Target, a YlbF family regulator: MSALDKAFEMCIELGKIVAQTEEYKRFKESEYKLLHDEEARSLIENLQVLQMENQKKKLAGLEPTKEEEDKLKDMEKLALQNPLVKVSHYSNTKFHELMKTISSKIKEGITSCEK

Starting nanobody, numbered sequentially along the chain: QVQLVESGGGSVQAGGSLRLSCAASGNISSFNAVGWFRQAPGKEREGVAALSLEYGFTYYADSVKGRFTVSLDNAKNTVYLQMNSLKPEDTALYYCAASTWRLLLGRPKKLFYSYWGQGTQVTVSA

A model of the two together, with the target as the first chain:
Amino acid sequence: MSALDKAFEMCIELGKIVAQTEEYKRFKESEYKLLHDEEARSLIENLQVLQMENQKKKLAGLEPTKEEEDKLKDMEKLALQNPLVKVSHYSNTKFHELMKTISSKIKEGITSCEK
Amino acid sequence: QVQLVESGGGSVQAGGSLRLSCAASGNISSFNAVGWFRQAPGKEREGVAALSLEYGFTYYADSVKGRFTVSLDNAKNTVYLQMNSLKPEDTALYYCAASTWRLLLGRPKKLFYSYWGQGTQVTVSA
Repeated sequence: MSALDKAFEMCIELGKIVAQTEEYKRFKESEYKLLHDEEARSLIENLQVLQMENQKKKLAGLEPTKEEEDKLKDMEKLALQNPLVKVSHYSNTKFHELMKTISSKIKEGITSCEK
Repeated sequence: QVQLVESGGGSVQAGGSLRLSCAASGNISSFNAVGWFRQAPGKEREGVAALSLEYGFTYYADSVKGRFTVSLDNAKNTVYLQMNSLKPEDTALYYCAASTWRLLLGRPKKLFYSYWGQGTQVTVSA
């Protein structure tokens, strides 16, 4: 078995362990709850509509007005006040931090073999 | 602000292939994920494929797995969807979309995508 084959097998086993972490479980649970809550989904959908409207104006060579930009910012703040949106954002960030740490540990292993 | 423009759609007979392109007019690395969605007449827009830009993780809907491949060309700031073994049920308007959410491991959910192209039509005849 080549060193590369071994590395791939170790990565798969690492993935299995990551799937058992609280960071991953909370990330998946929070996403599920967000997608199945009518109020939280409605807030995100309203935010999307405003973002898409501003994008369409920019594609037409126009800029959103100050009022339109402020409306978007207000909707973003409103969405983040929803408990499920807030938890989903937080748990997504924590899982991302876990993945960054894993990448850092791989780098540490590589550099440990350099002088 | 990044703009997304799809191209490469068209008509093809069943069994044929098409490659869709999604050119970003800004720095596509400002997003965390790019996905391809499709909408057939009278149906809801559904996620087809997605690519995590930071980690390179890919996702494919079961209906296209093994037939479609999503990829990124960083030098051209372009995401591709290679569609092989096309079937009439693949007929739809195809959208490229981008997300600022870290969508690492899941089916692309349109709820999390806020930047969309205008779509390119794919028609597959029997």

All structures and binding effects described here are computed, and none has been measured.

## Mutant 1: Phe57Ile

Phe57Ile, in CDR2, is expected to give a weaker binder than the starting design. The original ring rests against target Met99, while the mutant cannot be placed reliably on the target. A shorter, branched isoleucine may cover the methionine less well than a flat ring. The starting design remains the running best.

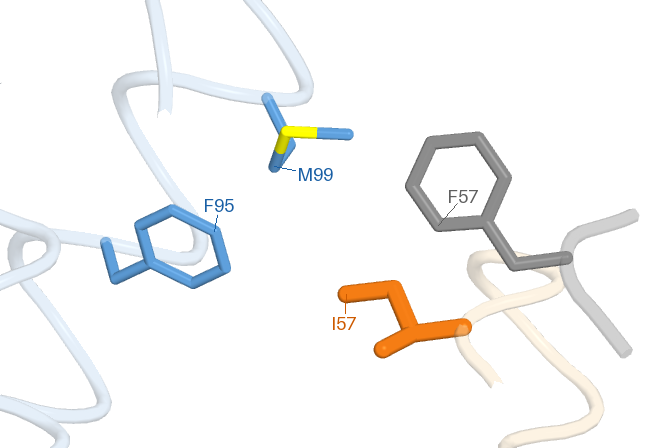
Phe57Ile beside target Phe95 and Met99, with the old side chain in gray, the new one in orange and target residues in blue. The close-ups each come from a single predicted structure, whose polar contacts are dashed; only those that persist from model to model count as bonds in the text.

## Mutant 2: Arg102Ser/Tyr113Val

With Arg102Ser/Tyr113Val in CDR3, the nanobody is expected to be a stronger binder and becomes the running best. Arg102 hydrogen-bonds to target Asn92 and His96, whereas serine has no consistent partner. Position 113 keeps its backbone hydrogen bond to target Gln48.

Binder Trp101 picks up a backbone hydrogen bond to target Asn92 and binder Leu103 reaches target Phe27, although CDR2 loses contacts with target Met99 and Lys100. Smaller side chains may let CDR3 settle differently, but neither swap can be credited alone.

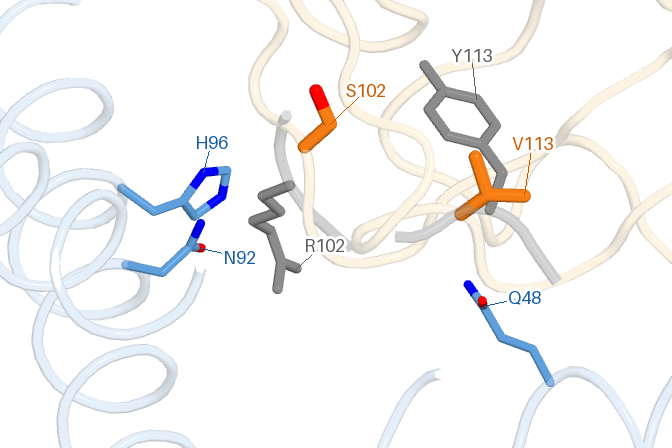
Arg102Ser/Tyr113Val with target Gln48, Asn92 and His96.

## Mutant 3: Phe112Thr/Tyr115Val

The CDR3 pair Phe112Thr/Tyr115Val is expected to make a much weaker binder and is dropped. In the running best, Phe112 lies against target Glu31, Leu34 and Leu35, while Tyr115 only grazes target Gln55. The mutant has no dependable bound model. Losing the ring at 112 is a plausible cause, though the two swaps are not separated.

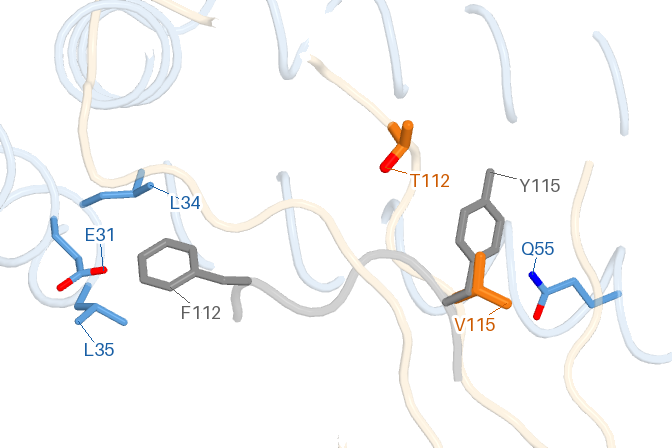
Phe112Thr/Tyr115Val laid onto the earlier design's pose, with target Glu31, Leu34, Leu35 and Gln55.

## Mutant 4: Leu103Phe

Leu103Phe is expected to yield a stronger binder, and this CDR3 swap is carried forward. Leucine touches target Phe27 and Phe95; phenylalanine keeps both and adds His96. A broad ring probably fits this aromatic patch better, enough to outweigh the loss of framework contacts from binder Val2 and Val5.

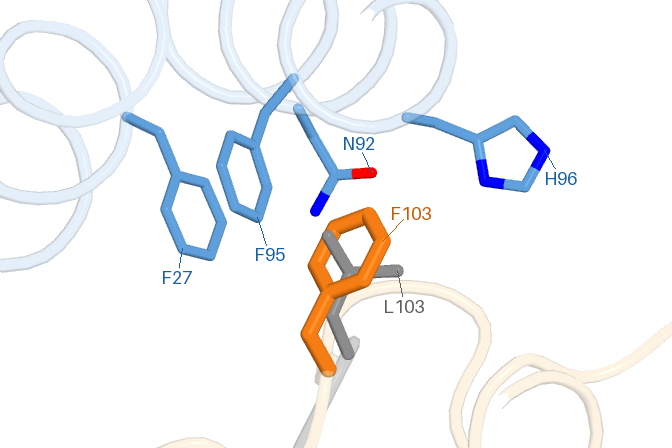
Leu103Phe among target Phe27, Asn92, Phe95 and His96.

## Mutant 5: Leu111Phe/Phe112Ser

For Leu111Phe/Phe112Ser, the expectation is a far weaker binder, so the running best stands. The original CDR3 residues share one patch: Leu111 meets target Leu35, Arg41 and Ile44, and Phe112 meets target Glu31, Leu34 and Leu35. The mutant's placement is too uncertain to assign contacts. A ring at 111 apparently cannot stand in for the one removed from 112, and it may add crowding of its own.

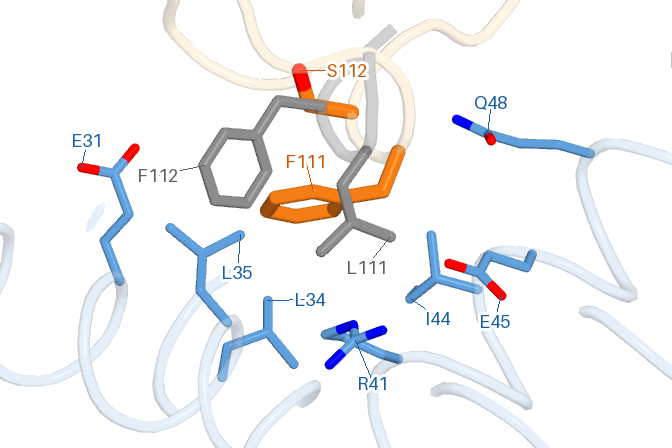
Leu111Phe/Phe112Ser with target Glu31, Leu34, Leu35, Arg41 and Ile44.

## Mutant 6: Tyr55Arg

The CDR2 mutant Tyr55Arg is expected to be a much weaker binder and is set aside. Tyrosine leans on target Met99, and with arginine no clear binding arrangement emerges. The swap trades an aromatic face for a flexible, positively charged chain, likely a poor match for the methionine and the neighbouring target Lys100.

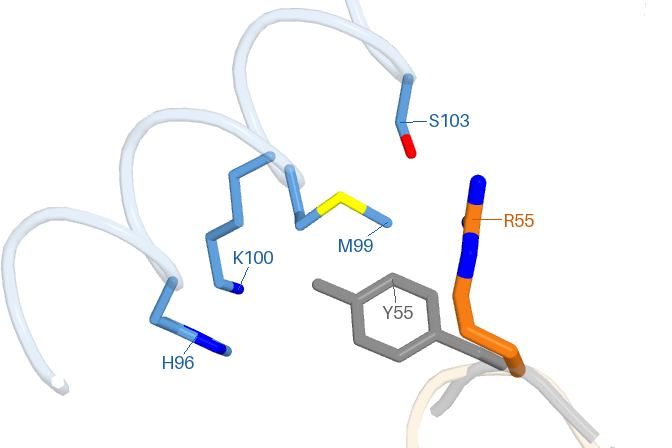
Tyr55Arg laid onto the earlier design's pose, with target His96, Met99, Lys100 and Ser103.

## Mutant 7: Lys109Ser/Phe112Tyr

Combining Lys109Ser/Phe112Tyr in CDR3 is expected to produce a far weaker binder, and neither swap is kept. Both original residues touch target Leu35, but the mutant's contacts cannot be read with confidence. Serine lacks lysine's long hydrocarbon stem, and tyrosine brings a hydroxyl to a leucine-rich surface. Either change could be responsible.

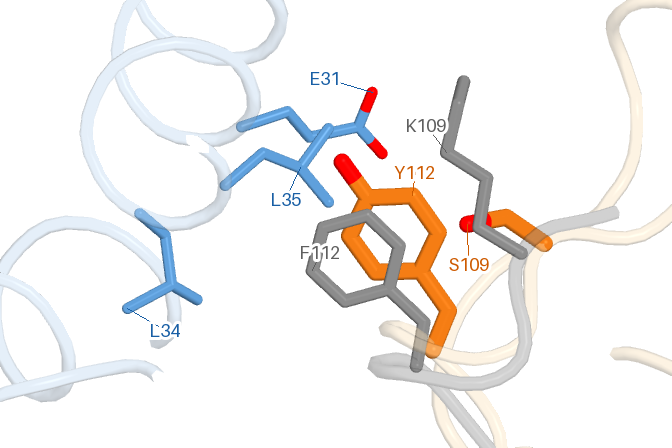
Lys109Ser/Phe112Tyr laid onto the earlier design's pose, with target Glu31, Leu34 and Leu35.

## Mutant 8: Phe112Trp

On its own, Phe112Trp is expected to give a much weaker binder, so phenylalanine stays. Tryptophan still touches target Glu31 and Leu34 and adds a hydrogen bond to Glu31, but it loses Leu35. This suggests that a close fit against both leucines matters more than an extra polar bond.

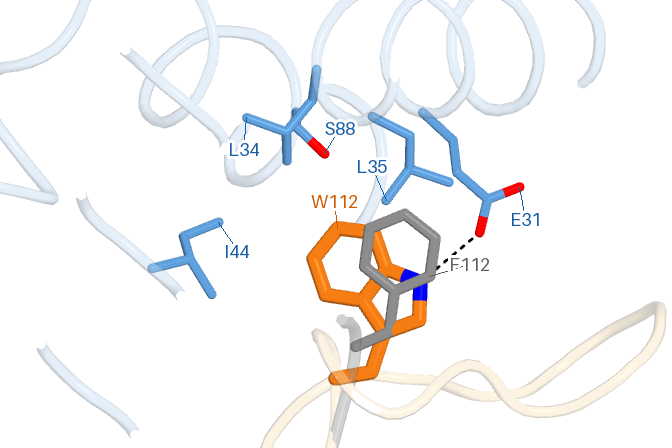
Phe112Trp with target Glu31, Leu34, Leu35, Ile44 and Ser88.

## Mutant 9: Tyr55Phe

Tyr55Phe is expected to make a stronger binder and joins the running best. Where tyrosine contacts only target Met99, phenylalanine also lies against His96 and Lys100. Binder Phe57 regains its contact with target Met99 as well. Removing the hydroxyl, which is costly to bury without a partner, may let CDR2 sit closer to the helix.

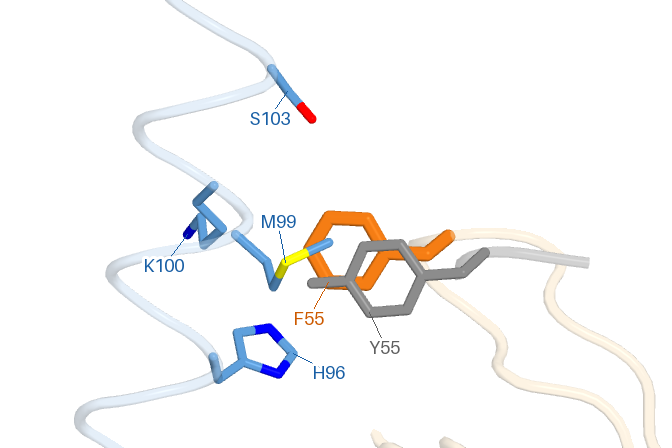
Tyr55Phe beside target His96, Met99, Lys100 and Ser103.

## Mutant 10: Ser102Tyr

Ser102Tyr leaves expected binding about the same and is not adopted. Serine and tyrosine alike only brush target Glu31 and Asn92. Elsewhere, binder Leu105 gains target Phe27 while binder Phe112 loses target Leu34. Position 102 seems to have room for a ring but little use for one.

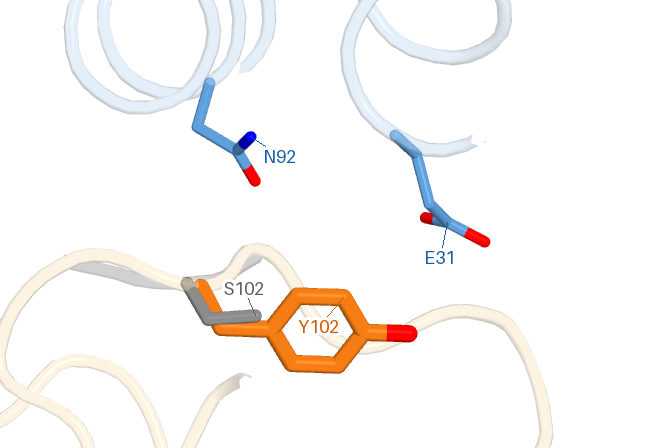
Ser102Tyr near target Glu31 and Asn92.

## Mutant 11: Asn32Gln/Phe57Ile

From Asn32Gln/Phe57Ile, in CDR1 and CDR2, a much weaker binder is expected, and the running best holds. The longer glutamine rests on target His96, which asparagine hardly reaches, but binder Glu54 loses its hydrogen bond to that histidine. Ile57 gives up the contact with target Met99. Phe57Ile is also unfavorable alone in mutant 1, so it probably contributes here.

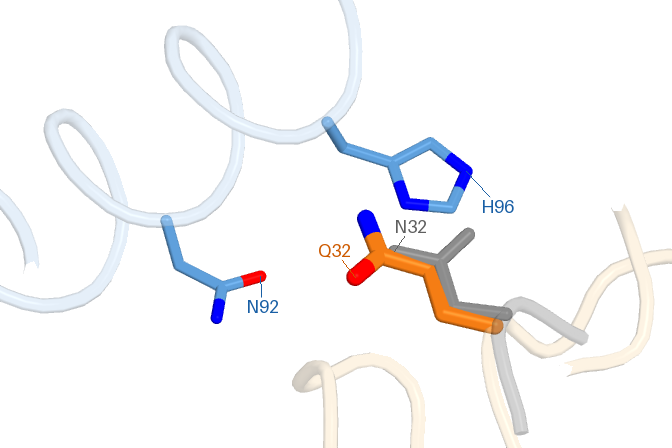
The Asn32Gln swap with target Asn92 and His96.

## Mutant 12: Phe103Leu/Val113Tyr

Phe103Leu/Val113Tyr restores two starting residues and is expected to give a weaker binder, so it is discarded. In the running best, Phe103 contacts target Phe27, Phe95, His96 and Met99, with a backbone hydrogen bond to Asn92. Leucine holds none of these steadily. Either residue at 113 makes the backbone bond to target Gln48. Together with mutant 4, this points to the lost ring at 103 as the likelier cause.

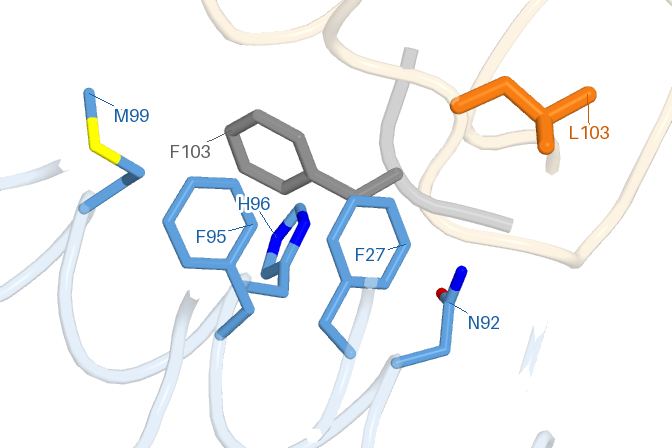
The Phe103Leu swap among target Phe27, Asn92, Phe95, His96 and Met99.

## Mutant 13: Lys109Ile/Val113Asn

The Lys109Ile/Val113Asn mutant is expected to be a far weaker binder and goes no further. Before the swaps, Lys109 touches target Leu35 and Val113 makes its backbone bond to target Gln48; afterwards the complex is too uncertain to interpret. Moving side-chain branching close to the backbone at 109 and removing it at 113 might reshape the loop, but the contacts cannot settle this.

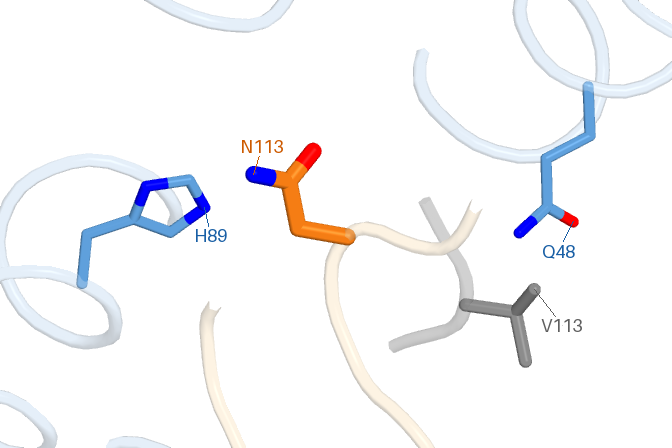
The Val113Asn swap laid onto the earlier design's pose, with target Gln48 and His89.

## Mutant 14: Lys109His

With Lys109His, a much weaker binder is expected, and lysine is retained. Histidine still touches target Leu35, but binder Phe112 no longer does. Binder Trp101 and Gln3 also lose contacts, while binder Arg45 and Leu105 gain them. The shorter, stiffer side chain may disturb the packing around Phe112, though these mixed changes only partly explain so large an effect.

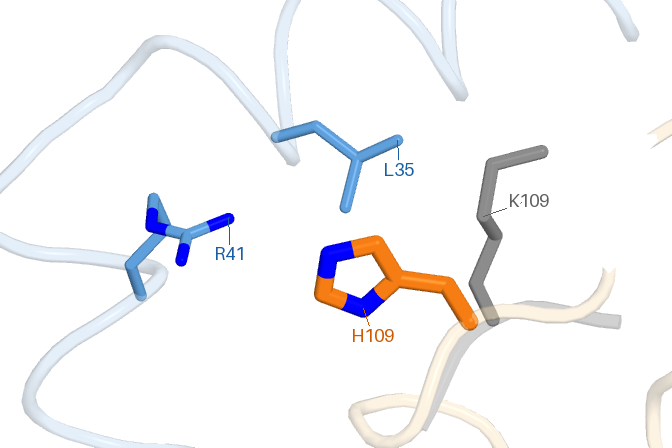
Lys109His beside target Leu35 and Arg41.

## Mutant 15: Phe55Tyr/Leu111Thr

Phe55Tyr/Leu111Thr is expected to yield a far weaker binder, leaving the running best in place. Tyr55 keeps only target Met99, and binder Phe57 loses that same partner, undoing the gains of mutant 9. The smaller, more polar Thr111 holds target Leu34, Leu35 and Ile44 but no longer reaches Arg41 or Glu45. Both patches thin out, so both swaps may contribute.

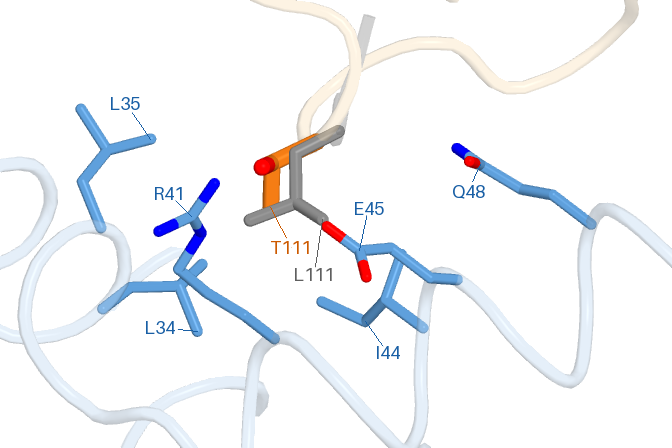
The Leu111Thr swap with target Leu34, Leu35, Arg41, Ile44, Glu45 and Gln48.

## Mutant 16: Lys109Arg

Lys109Arg is expected to bind about as well as the running best and is not carried forward. Arginine keeps the contact with target Leu35 and adds a salt bridge to Glu31. It seems to preserve what lysine offers, a long stem with a positive tip. The new bridge may add little because water competes for surface charges.

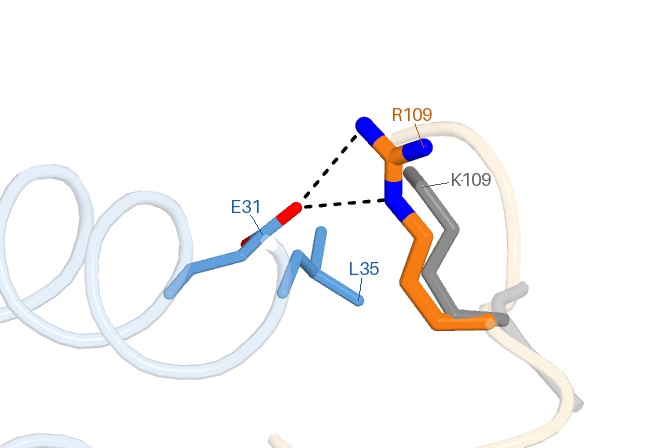
Lys109Arg beside target Glu31 and Leu35.

## The final design

The overall best is mutant 9, which carries Tyr55Phe/Arg102Ser/Leu103Phe/Tyr113Val. It is expected to be a much stronger binder than the starting nanobody, and its interface is modelled with confidence.

Final sequence: QVQLVESGGGSVQAGGSLRLSCAASGNISSFNAVGWFRQAPGKEREGVAALSLEFGFTYYADSVKGRFTVSLDNAKNTVYLQMNSLKPEDTALYYCAASTWSFLLGRPKKLFVSYWGQGTQVTVSA

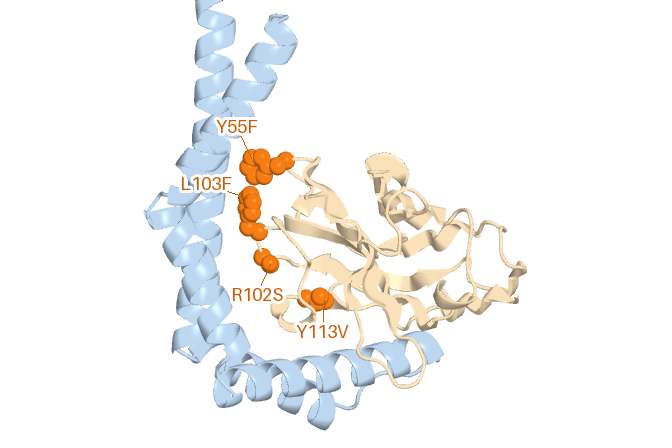
The whole final complex, with the target in pale blue, the binder in pale orange and side chains that differ from the start as orange spheres.

## What this target wants

The predictions favor well-fitted nonpolar side chains on two helical patches. On the first, formed by target Phe27, Phe95, His96, Met99 and Lys100, they prefer phenylalanine at binder positions 55, 57 and 103. On the second, around target Leu34, Leu35 and Ile44, they favor keeping binder Leu111 and Phe112, with a long, positive lysine or arginine at 109. Binder positions 110 and 113 add backbone hydrogen bonds to target Gln48, and position 102 accepts serine or tyrosine.

In the binder, the predictions argue against tyrosine or arginine at 55, isoleucine at 57, leucine at 103 and histidine at 109. Every mutant that replaces Leu111 or Phe112 is predicted to bind far more weakly, although only Phe112Trp is tested alone. An added hydrogen bond or salt bridge to target Glu31 brings no predicted gain, so preserving the packing comes first.